Interviewer: What surface of the target does the binder cover?

Designer: The target is a NIPSNAP domain-containing protein from Stappiaceae, and the binder, a nanobody, covers a patch where helices meet a strand. The patch mixes charged and hydrophobic side chains with exposed backbone. All structures and outcomes here are computed, so an effect on binding may be believable but remains a prediction.

Interviewer: The target sequence is: MITCYIKYEIEPAKLNEFEEYARMWIPLVEKFGGTHHGYYLPHESPSDLAVCLFSFPSLADYEAYRAKSMEDADCQKAFRFAEETACIRRYDRHFLRPVT

The starting nanobody is: QVQLVESGGGLVQPGGSLRLSCAASGFTVGDYGSAWFRQAPGKEREGVSWLSMFGITTTYVDSVKDRFTISRHNANNTVYLQMNMLKPEDTAIYYCAAGNYVVIRKSEKDYDYWGQGTQVTVSS

Predicted complex (target, then binder):
């Protein structure tokens, strides 16, 4: 089991667009065999910070998901949405081992 | 240990073609924006070609537009620059770069990972 942690630097003026982006991705990760642990938006935090976490059985399963997502029409729609709205400035991706 | 390694440079006659490769290790290229920069002798390094993080958008400096094509092969974890119709003014060291901005950033300061470069020489 590997957990992907994504730290987003979002555009605060486009928080609504980022929420729409997040709602697209929750079912898309699960479509490809992942478990989504949710998106988390600022409440009492820097206004440009957002976080999500999701897991796959292995890093190889995550890499297979990424390859398939590049060909998937719903994933391509989400990618286009993020680039056109510019709701995400940048992000860092970290692969973490869960404690069980 | 993030690493970018360029290859495919060399000597070519004007009008010729080369394909540069940028092999990544320690990270997935599909999670990053990609770019090619070049530095000619006695000049500052300049941007040549850019690919957005999700691969939706590509941009080129005007001098190479319609001659150069940036692409990315996620299965091979490699970024390419196809260079056609090469001119003597294309002679430079070519560098591959990667950064975590979603939309294209043209400035080299917005790229965190860099290769060591590969020499391209176009001479008659």
């Amino acid at each position: 089991m590997i957990t992907c942690y994504i730290k987003y630097e979002i555009e605060p003026a486009k928080l609504n667009e980022f929420e729409e982006y997040a709602r697209m991705w929750i079912p898309l990760v699960e479509k490809f065999g992942g478990t989504h642990h949710g998106y988390y938006l600022p409440h009492e935090s820097p206004s440009d910070l957002a976080v999500c976490l999701f897991s796959f059985p292995s890093l190889a399963d995550y890499e297979a998901y990424r390859a398939k997502s590049m060909e998937d029409a719903d994933c391509q729609k989400a990618f286009r949405f993020a680039e056109e709205t510019a709701c995400i400035r940048r992000y860092d991706r970290h692969f973490l081992r869960p404690v069980t | 240990q993030v690493q970018l390694v360029e290859s495919g440079g060399g000597l070519v006659q004007p009008g010729g073609s080369l394909r540069l490769s940028c092999a990544a290790s320690g990270f997935t290229v599909g999670d990053y924006g990609s770019a090619w920069f070049r530095q000619a002798p006695g000049k500052e390094r300049e941007g040549v070609s850019w690919l957005s993080m999700f691969g939706i958008t590509t941009t080129y400096v005007d001098s190479v537009k319609d001659r150069f094509t940036i692409s990315r092969h996620n299965a091979n974890n490699t970024v390419y620059l196809q260079m056609n119709m090469l001119k003597p003014e294309d002679t430079a060291i070519y560098y591959c770069a990667a950064g975590n901005y979603v939309v294209i950033r043209k400035s080299e300061k917005d790229y965190d990972y860099w290769g060591q470069g590969t020499q391209v020489t176009v001479s008659s």

How do they meet?

Designer: Numbering runs straight along each chain, with no antibody scheme. The binder's CDR1 sets D31 against target R66 and R93. CDR2 gathers around target E83 and reaches F79 and Y91, while CDR3 follows the target strand from R89 to D92. Each mutant is compared with the parent, the best design so far.

Interviewer: What happens with N100Y+Y101D in CDR3?

Designer: The mutant scores below the parent. Y100 keeps the backbone pairing with target Y91 but lacks the asparagine's hydrogen bonds to that backbone and to target D92. D101 trades aromatic packing against target R90 for a salt bridge. Either edit could be responsible.

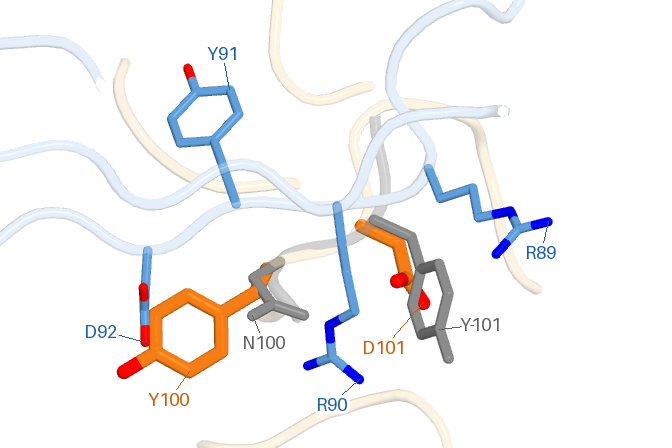
N100Y+Y101D beside target R89, R90, Y91 and D92, with old side chains gray, new ones orange and target residues blue. Here and below, any dashes link polar atoms that lie close in one sampled model; the text follows the consensus of the predictions, so the two can differ.

Interviewer: And V102F, in the same loop?

Designer: That scores far below the parent. Valine rests against target I88 and Y91 while its backbone bonds to R89. Phenylalanine also reaches target A82 and E83, but the backbone bond goes, as do binder F54's contacts with E83. The ring probably crowds the site.

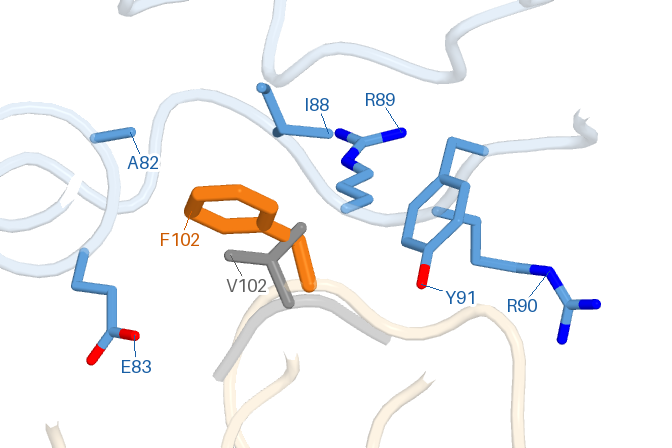
V102F among target A82, E83, I88, R89, R90 and Y91.

Interviewer: What about G55S+I56A in CDR2?

Designer: Together they score far below the parent. Alanine gives up isoleucine's packing against target E83, which position 55 only grazes either way. CDR3 also loses contacts with target R89 and R90. Lost packing or lost glycine flexibility might explain it.

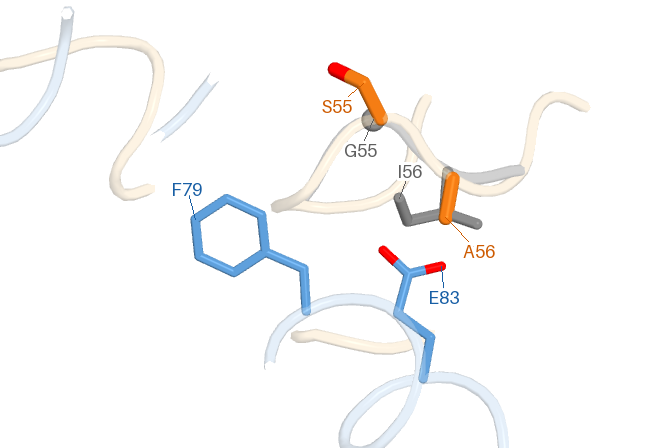
G55S+I56A near target F79 and E83.

Interviewer: How does V103N in CDR3 fare?

Designer: It scores above the parent and takes its place. Valine simply leans on target E83, whereas asparagine hydrogen-bonds to that residue's backbone. A polar partner seems to suit this spot, even though binder N100 loses its bond to target D92.

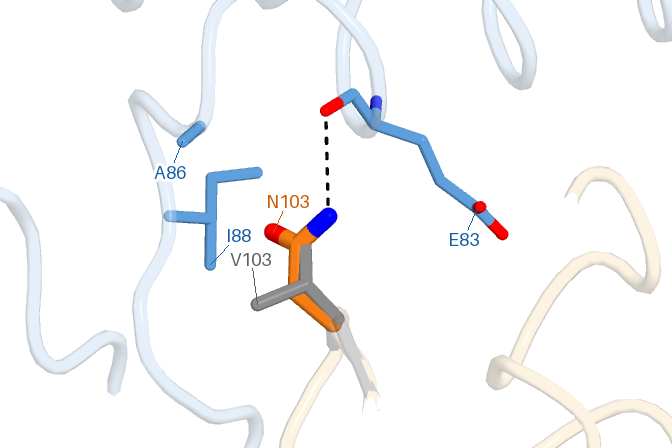
V103N beside target E83, A86 and I88.

Interviewer: And K109G, further along CDR3?

Designer: This mutant scores about level with the parent, so it isn't kept. Neither lysine nor glycine touches the target consistently, and contacts elsewhere shift with no evident net effect.

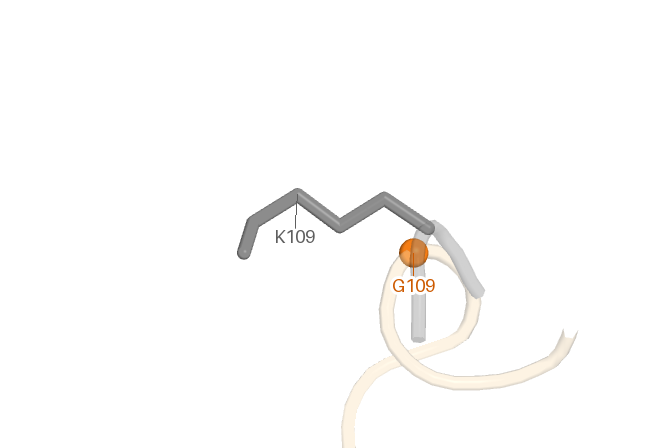
K109G, with no target residue near enough to draw.

Interviewer: What does V29F do in CDR1?

Designer: It scores above the parent and is carried forward with V103N. Neither residue makes lasting contact with the target. Binder N100 regains its bond to target D92, while binder D31 loses hydrogen bonds to target Y62 and R93. Phenylalanine may steady the loop, but the contacts don't explain the gain.

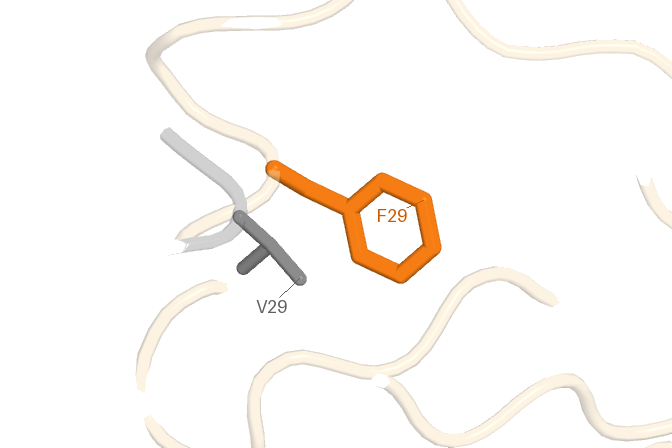
V29F, with no target residue within drawing range.

Interviewer: What comes of M53Y in CDR2?

Designer: The mutant scores far below the parent. Tyrosine lies against target Y91, as methionine does, and adds a hydrogen bond to R93. However, neighboring binder F54 loses its packing and backbone bond with target E83. The stiffer ring may displace the loop.

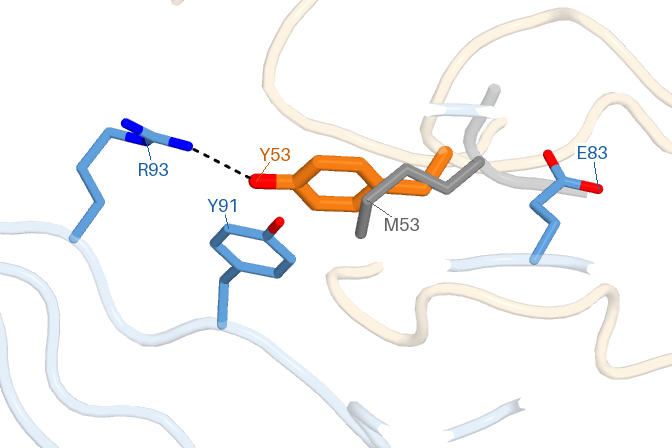
M53Y with target E83, Y91 and R93.

Interviewer: And S52T+F54L, also in CDR2?

Designer: This pair scores far below the parent. Threonine preserves serine's hydrogen bond to target E83 and adds packing. Leucine still touches target F79 and E83, but the backbone bond from position 54 disappears, as does binder V102's with target R89. Either change of shape could unsettle the fit.

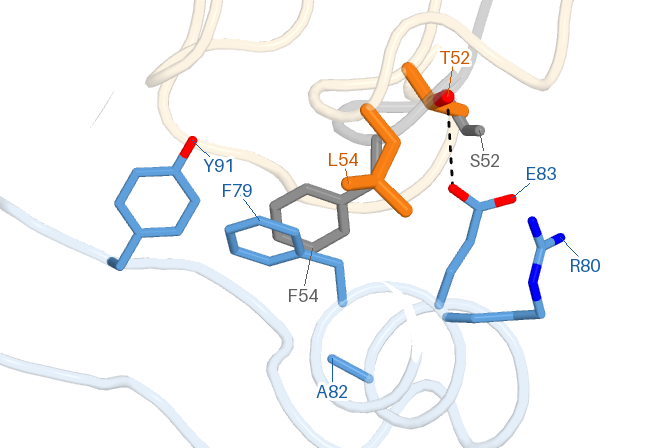
S52T+F54L near target F79, R80, A82, E83 and Y91.

Interviewer: What does S52K give?

Designer: It scores far below the parent. Lysine might seem a natural partner for acidic target E83, but the mutant has no reliably predicted placement, so its contacts can't be read. The long chain may not fit where serine makes its short hydrogen bond.

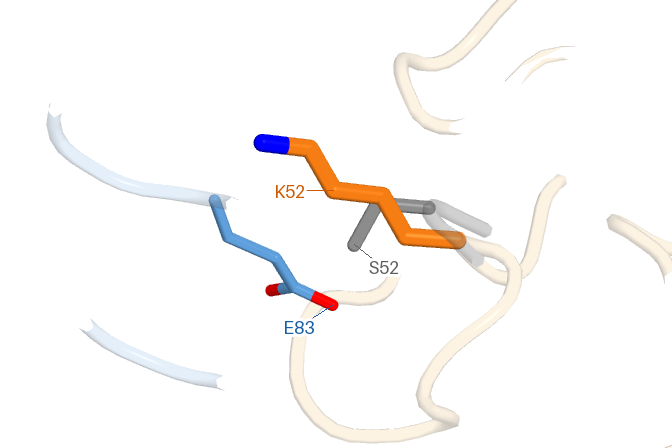
S52K beside target E83.

Interviewer: How about S52V+T57S?

Designer: The combination scores far below the parent. Valine has no hydroxyl and hardly meets target E83. S57 gains a hydrogen bond to E83, which threonine only brushes in this parent, but binder F54 and V102 lose their backbone bonds to the target. A bond from position 57 apparently can't rescue this pair.

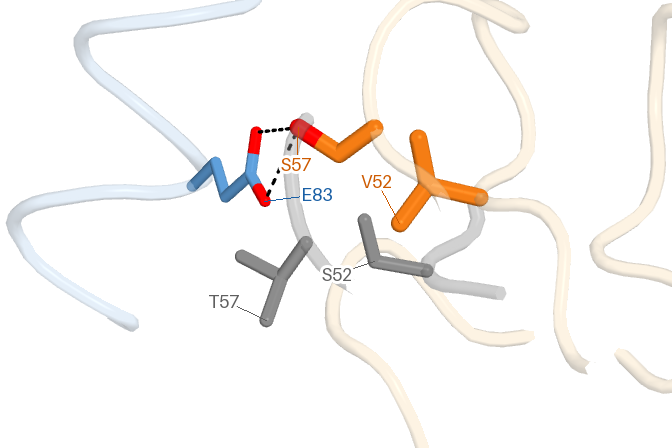
S52V+T57S around target E83.

Interviewer: And T57N+Y101R, spanning CDR2 and CDR3?

Designer: That mutant scores above the parent, and both edits are kept. N57 turns a glancing contact with target E83 into a hydrogen bond. Y101 packs and hydrogen-bonds with target R90, whereas R101 lies along R89 and R90 and bonds to the R89 backbone, despite the nearby like charge. Binder N100 shifts its hydrogen bonding from target Y91 and D92 to R90. Neither edit can be credited alone.

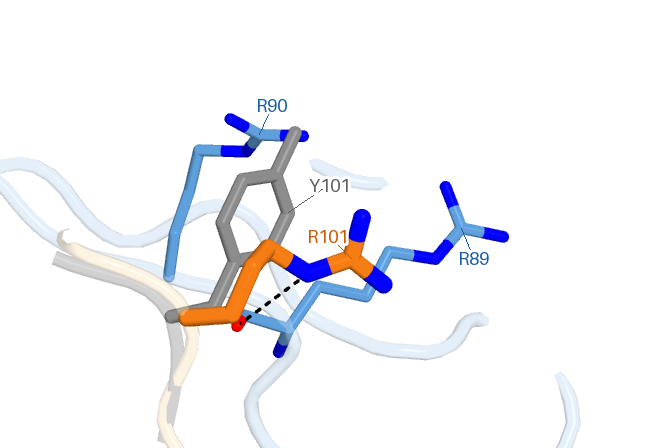
Y101R beside target R89 and R90.

Interviewer: Where does S52Y land?

Designer: It scores far below the new parent. Tyrosine presses against target E83 without serine's hydrogen bond, and binder N103 loses its bond to the E83 backbone. As with lysine, there seems to be too little room.

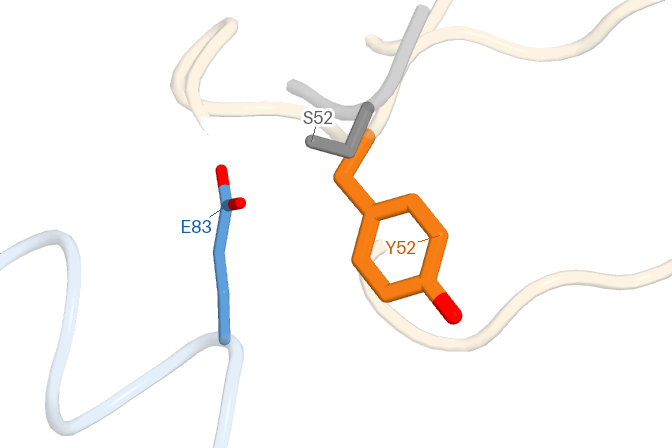
S52Y next to target E83.

Interviewer: What about D31A in CDR1?

Designer: Alanine there scores far below the parent. Aspartate forms salt bridges with target R66 and R93 and a hydrogen bond to Y91, while alanine only skims the arginines. Binder T28 and F29 pick up packing, which apparently doesn't replace the charge pairing.

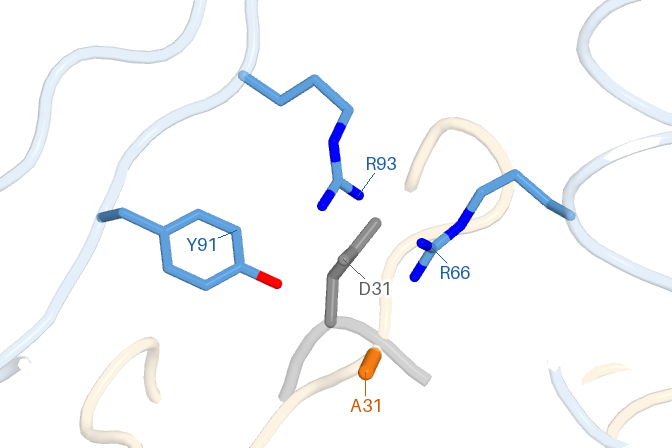
D31A facing target R66, Y91 and R93.

Interviewer: And N103G in CDR3?

Designer: The result scores far below the parent. The hydrogen bond to the target E83 backbone vanishes, glycine makes no lasting contact, and binder F54 slips off target Y91. Taken with V103N, this suggests the asparagine side chain helps anchor the loop.

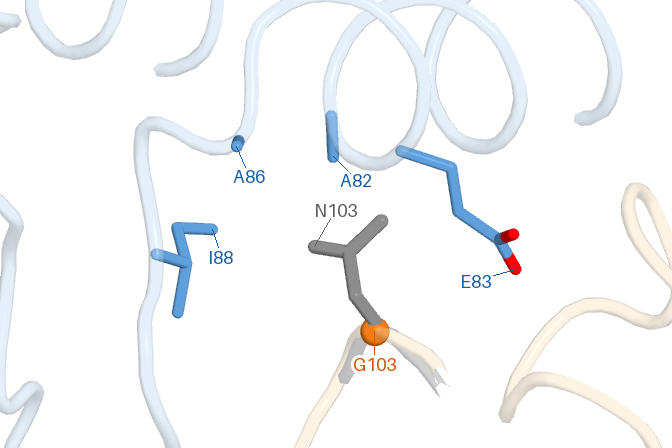
N103G near target A82, E83, A86 and I88.

Interviewer: How does R101D do?

Designer: It scores far below the parent. Aspartate forms a salt bridge with target R90 but gives up arginine's packing along R89 and R90 and its bond to the R89 backbone. Binder N100 also loses its bond to R90. Reach and packing seem to matter more here than opposite charge, which also fits N100Y+Y101D.

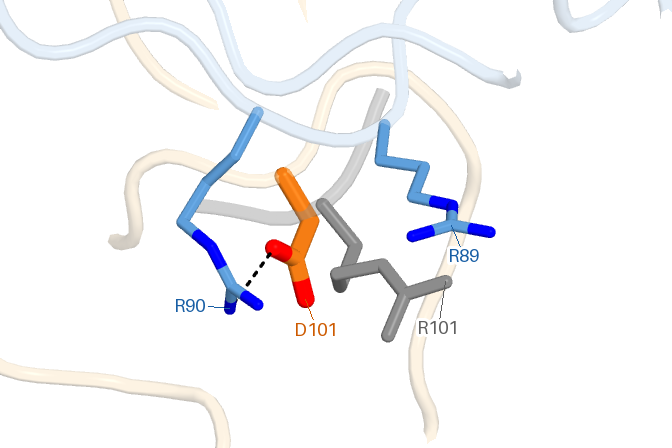
R101D beside target R89 and R90.

Interviewer: What happens with D31T?

Designer: This one scores below the parent. Threonine makes only faint contact with target R66 and M70, and aspartate's salt bridges and bond to target Y91 are gone. As with alanine, the missing charge is the likely cause, though the contacts don't show why this drop is smaller.

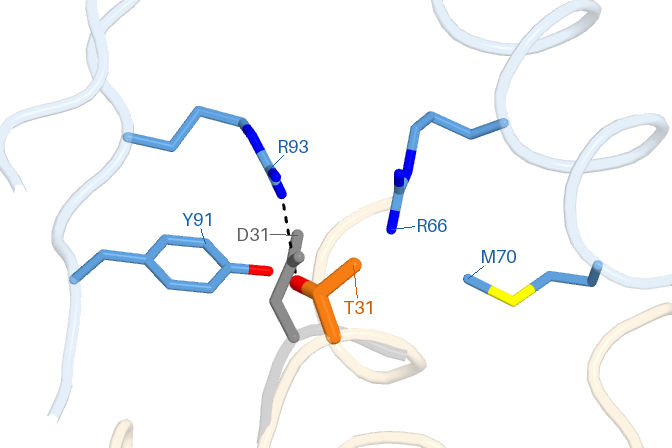
D31T with target R66, M70, Y91 and R93.

Interviewer: And S52V+N103S?

Designer: The pair scores far below the parent. It replaces side chains that hydrogen-bond to target E83 from CDR2 and CDR3. No dependable binding arrangement is predicted, so the new contacts are unknown and the blame can't be divided.

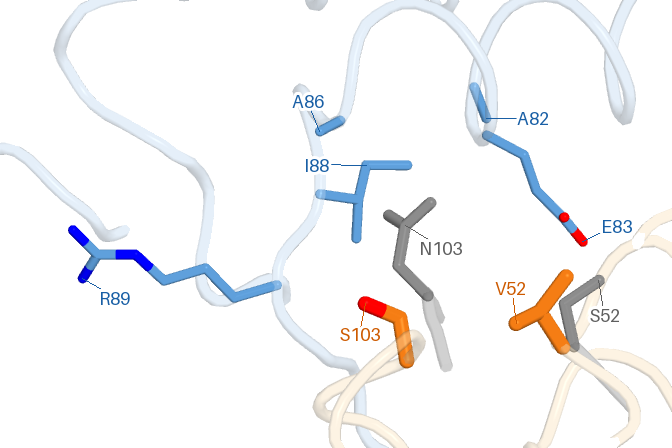
S52V+N103S laid onto the parent's pose, near target A82, E83, A86, I88 and R89.

Interviewer: Which design is best overall?

Designer: The one carrying V29F+T57N+Y101R+V103N, which scores far above the start and has a confidently predicted interface. Its sequence is: QVQLVESGGGLVQPGGSLRLSCAASGFTFGDYGSAWFRQAPGKEREGVSWLSMFGINTTYVDSVKDRFTISRHNANNTVYLQMNMLKPEDTAIYYCAAGNRVNIRKSEKDYDYWGQGTQVTVSS

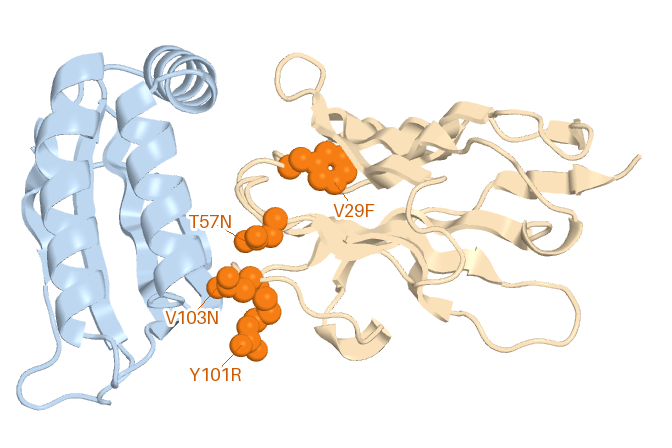
The whole final complex, with the target pale blue, the binder pale orange and side chains that differ from the start as orange spheres.

Interviewer: So what does this target want from a binder?

Designer: The predictions favor compact polar partners around target E83: binder S52 and N57 hydrogen-bond to it, and N103 to its backbone, although N57's benefit is never isolated. They also favor aspartate at binder position 31, pairing with target R66 and R93.

Hydrophobic contact comes from binder M53, F54, I56 and V102, which between them cover target F79, R80, E83, I88 and Y91. Along the target strand, the favored arrangement has binder N100 bonding to R90, a long side chain at 101 lying over R89 and R90, and V102 pairing with the R89 backbone. Phenylalanine at binder 29 is favored without steady contact.

The predictions argue against replacing binder S52, putting aromatic rings at 53 or 102, removing the charge at 31, or using aspartate at 101 or glycine at 103. A new salt bridge or hydrogen bond is not enough when it costs the packing and backbone bonds around it.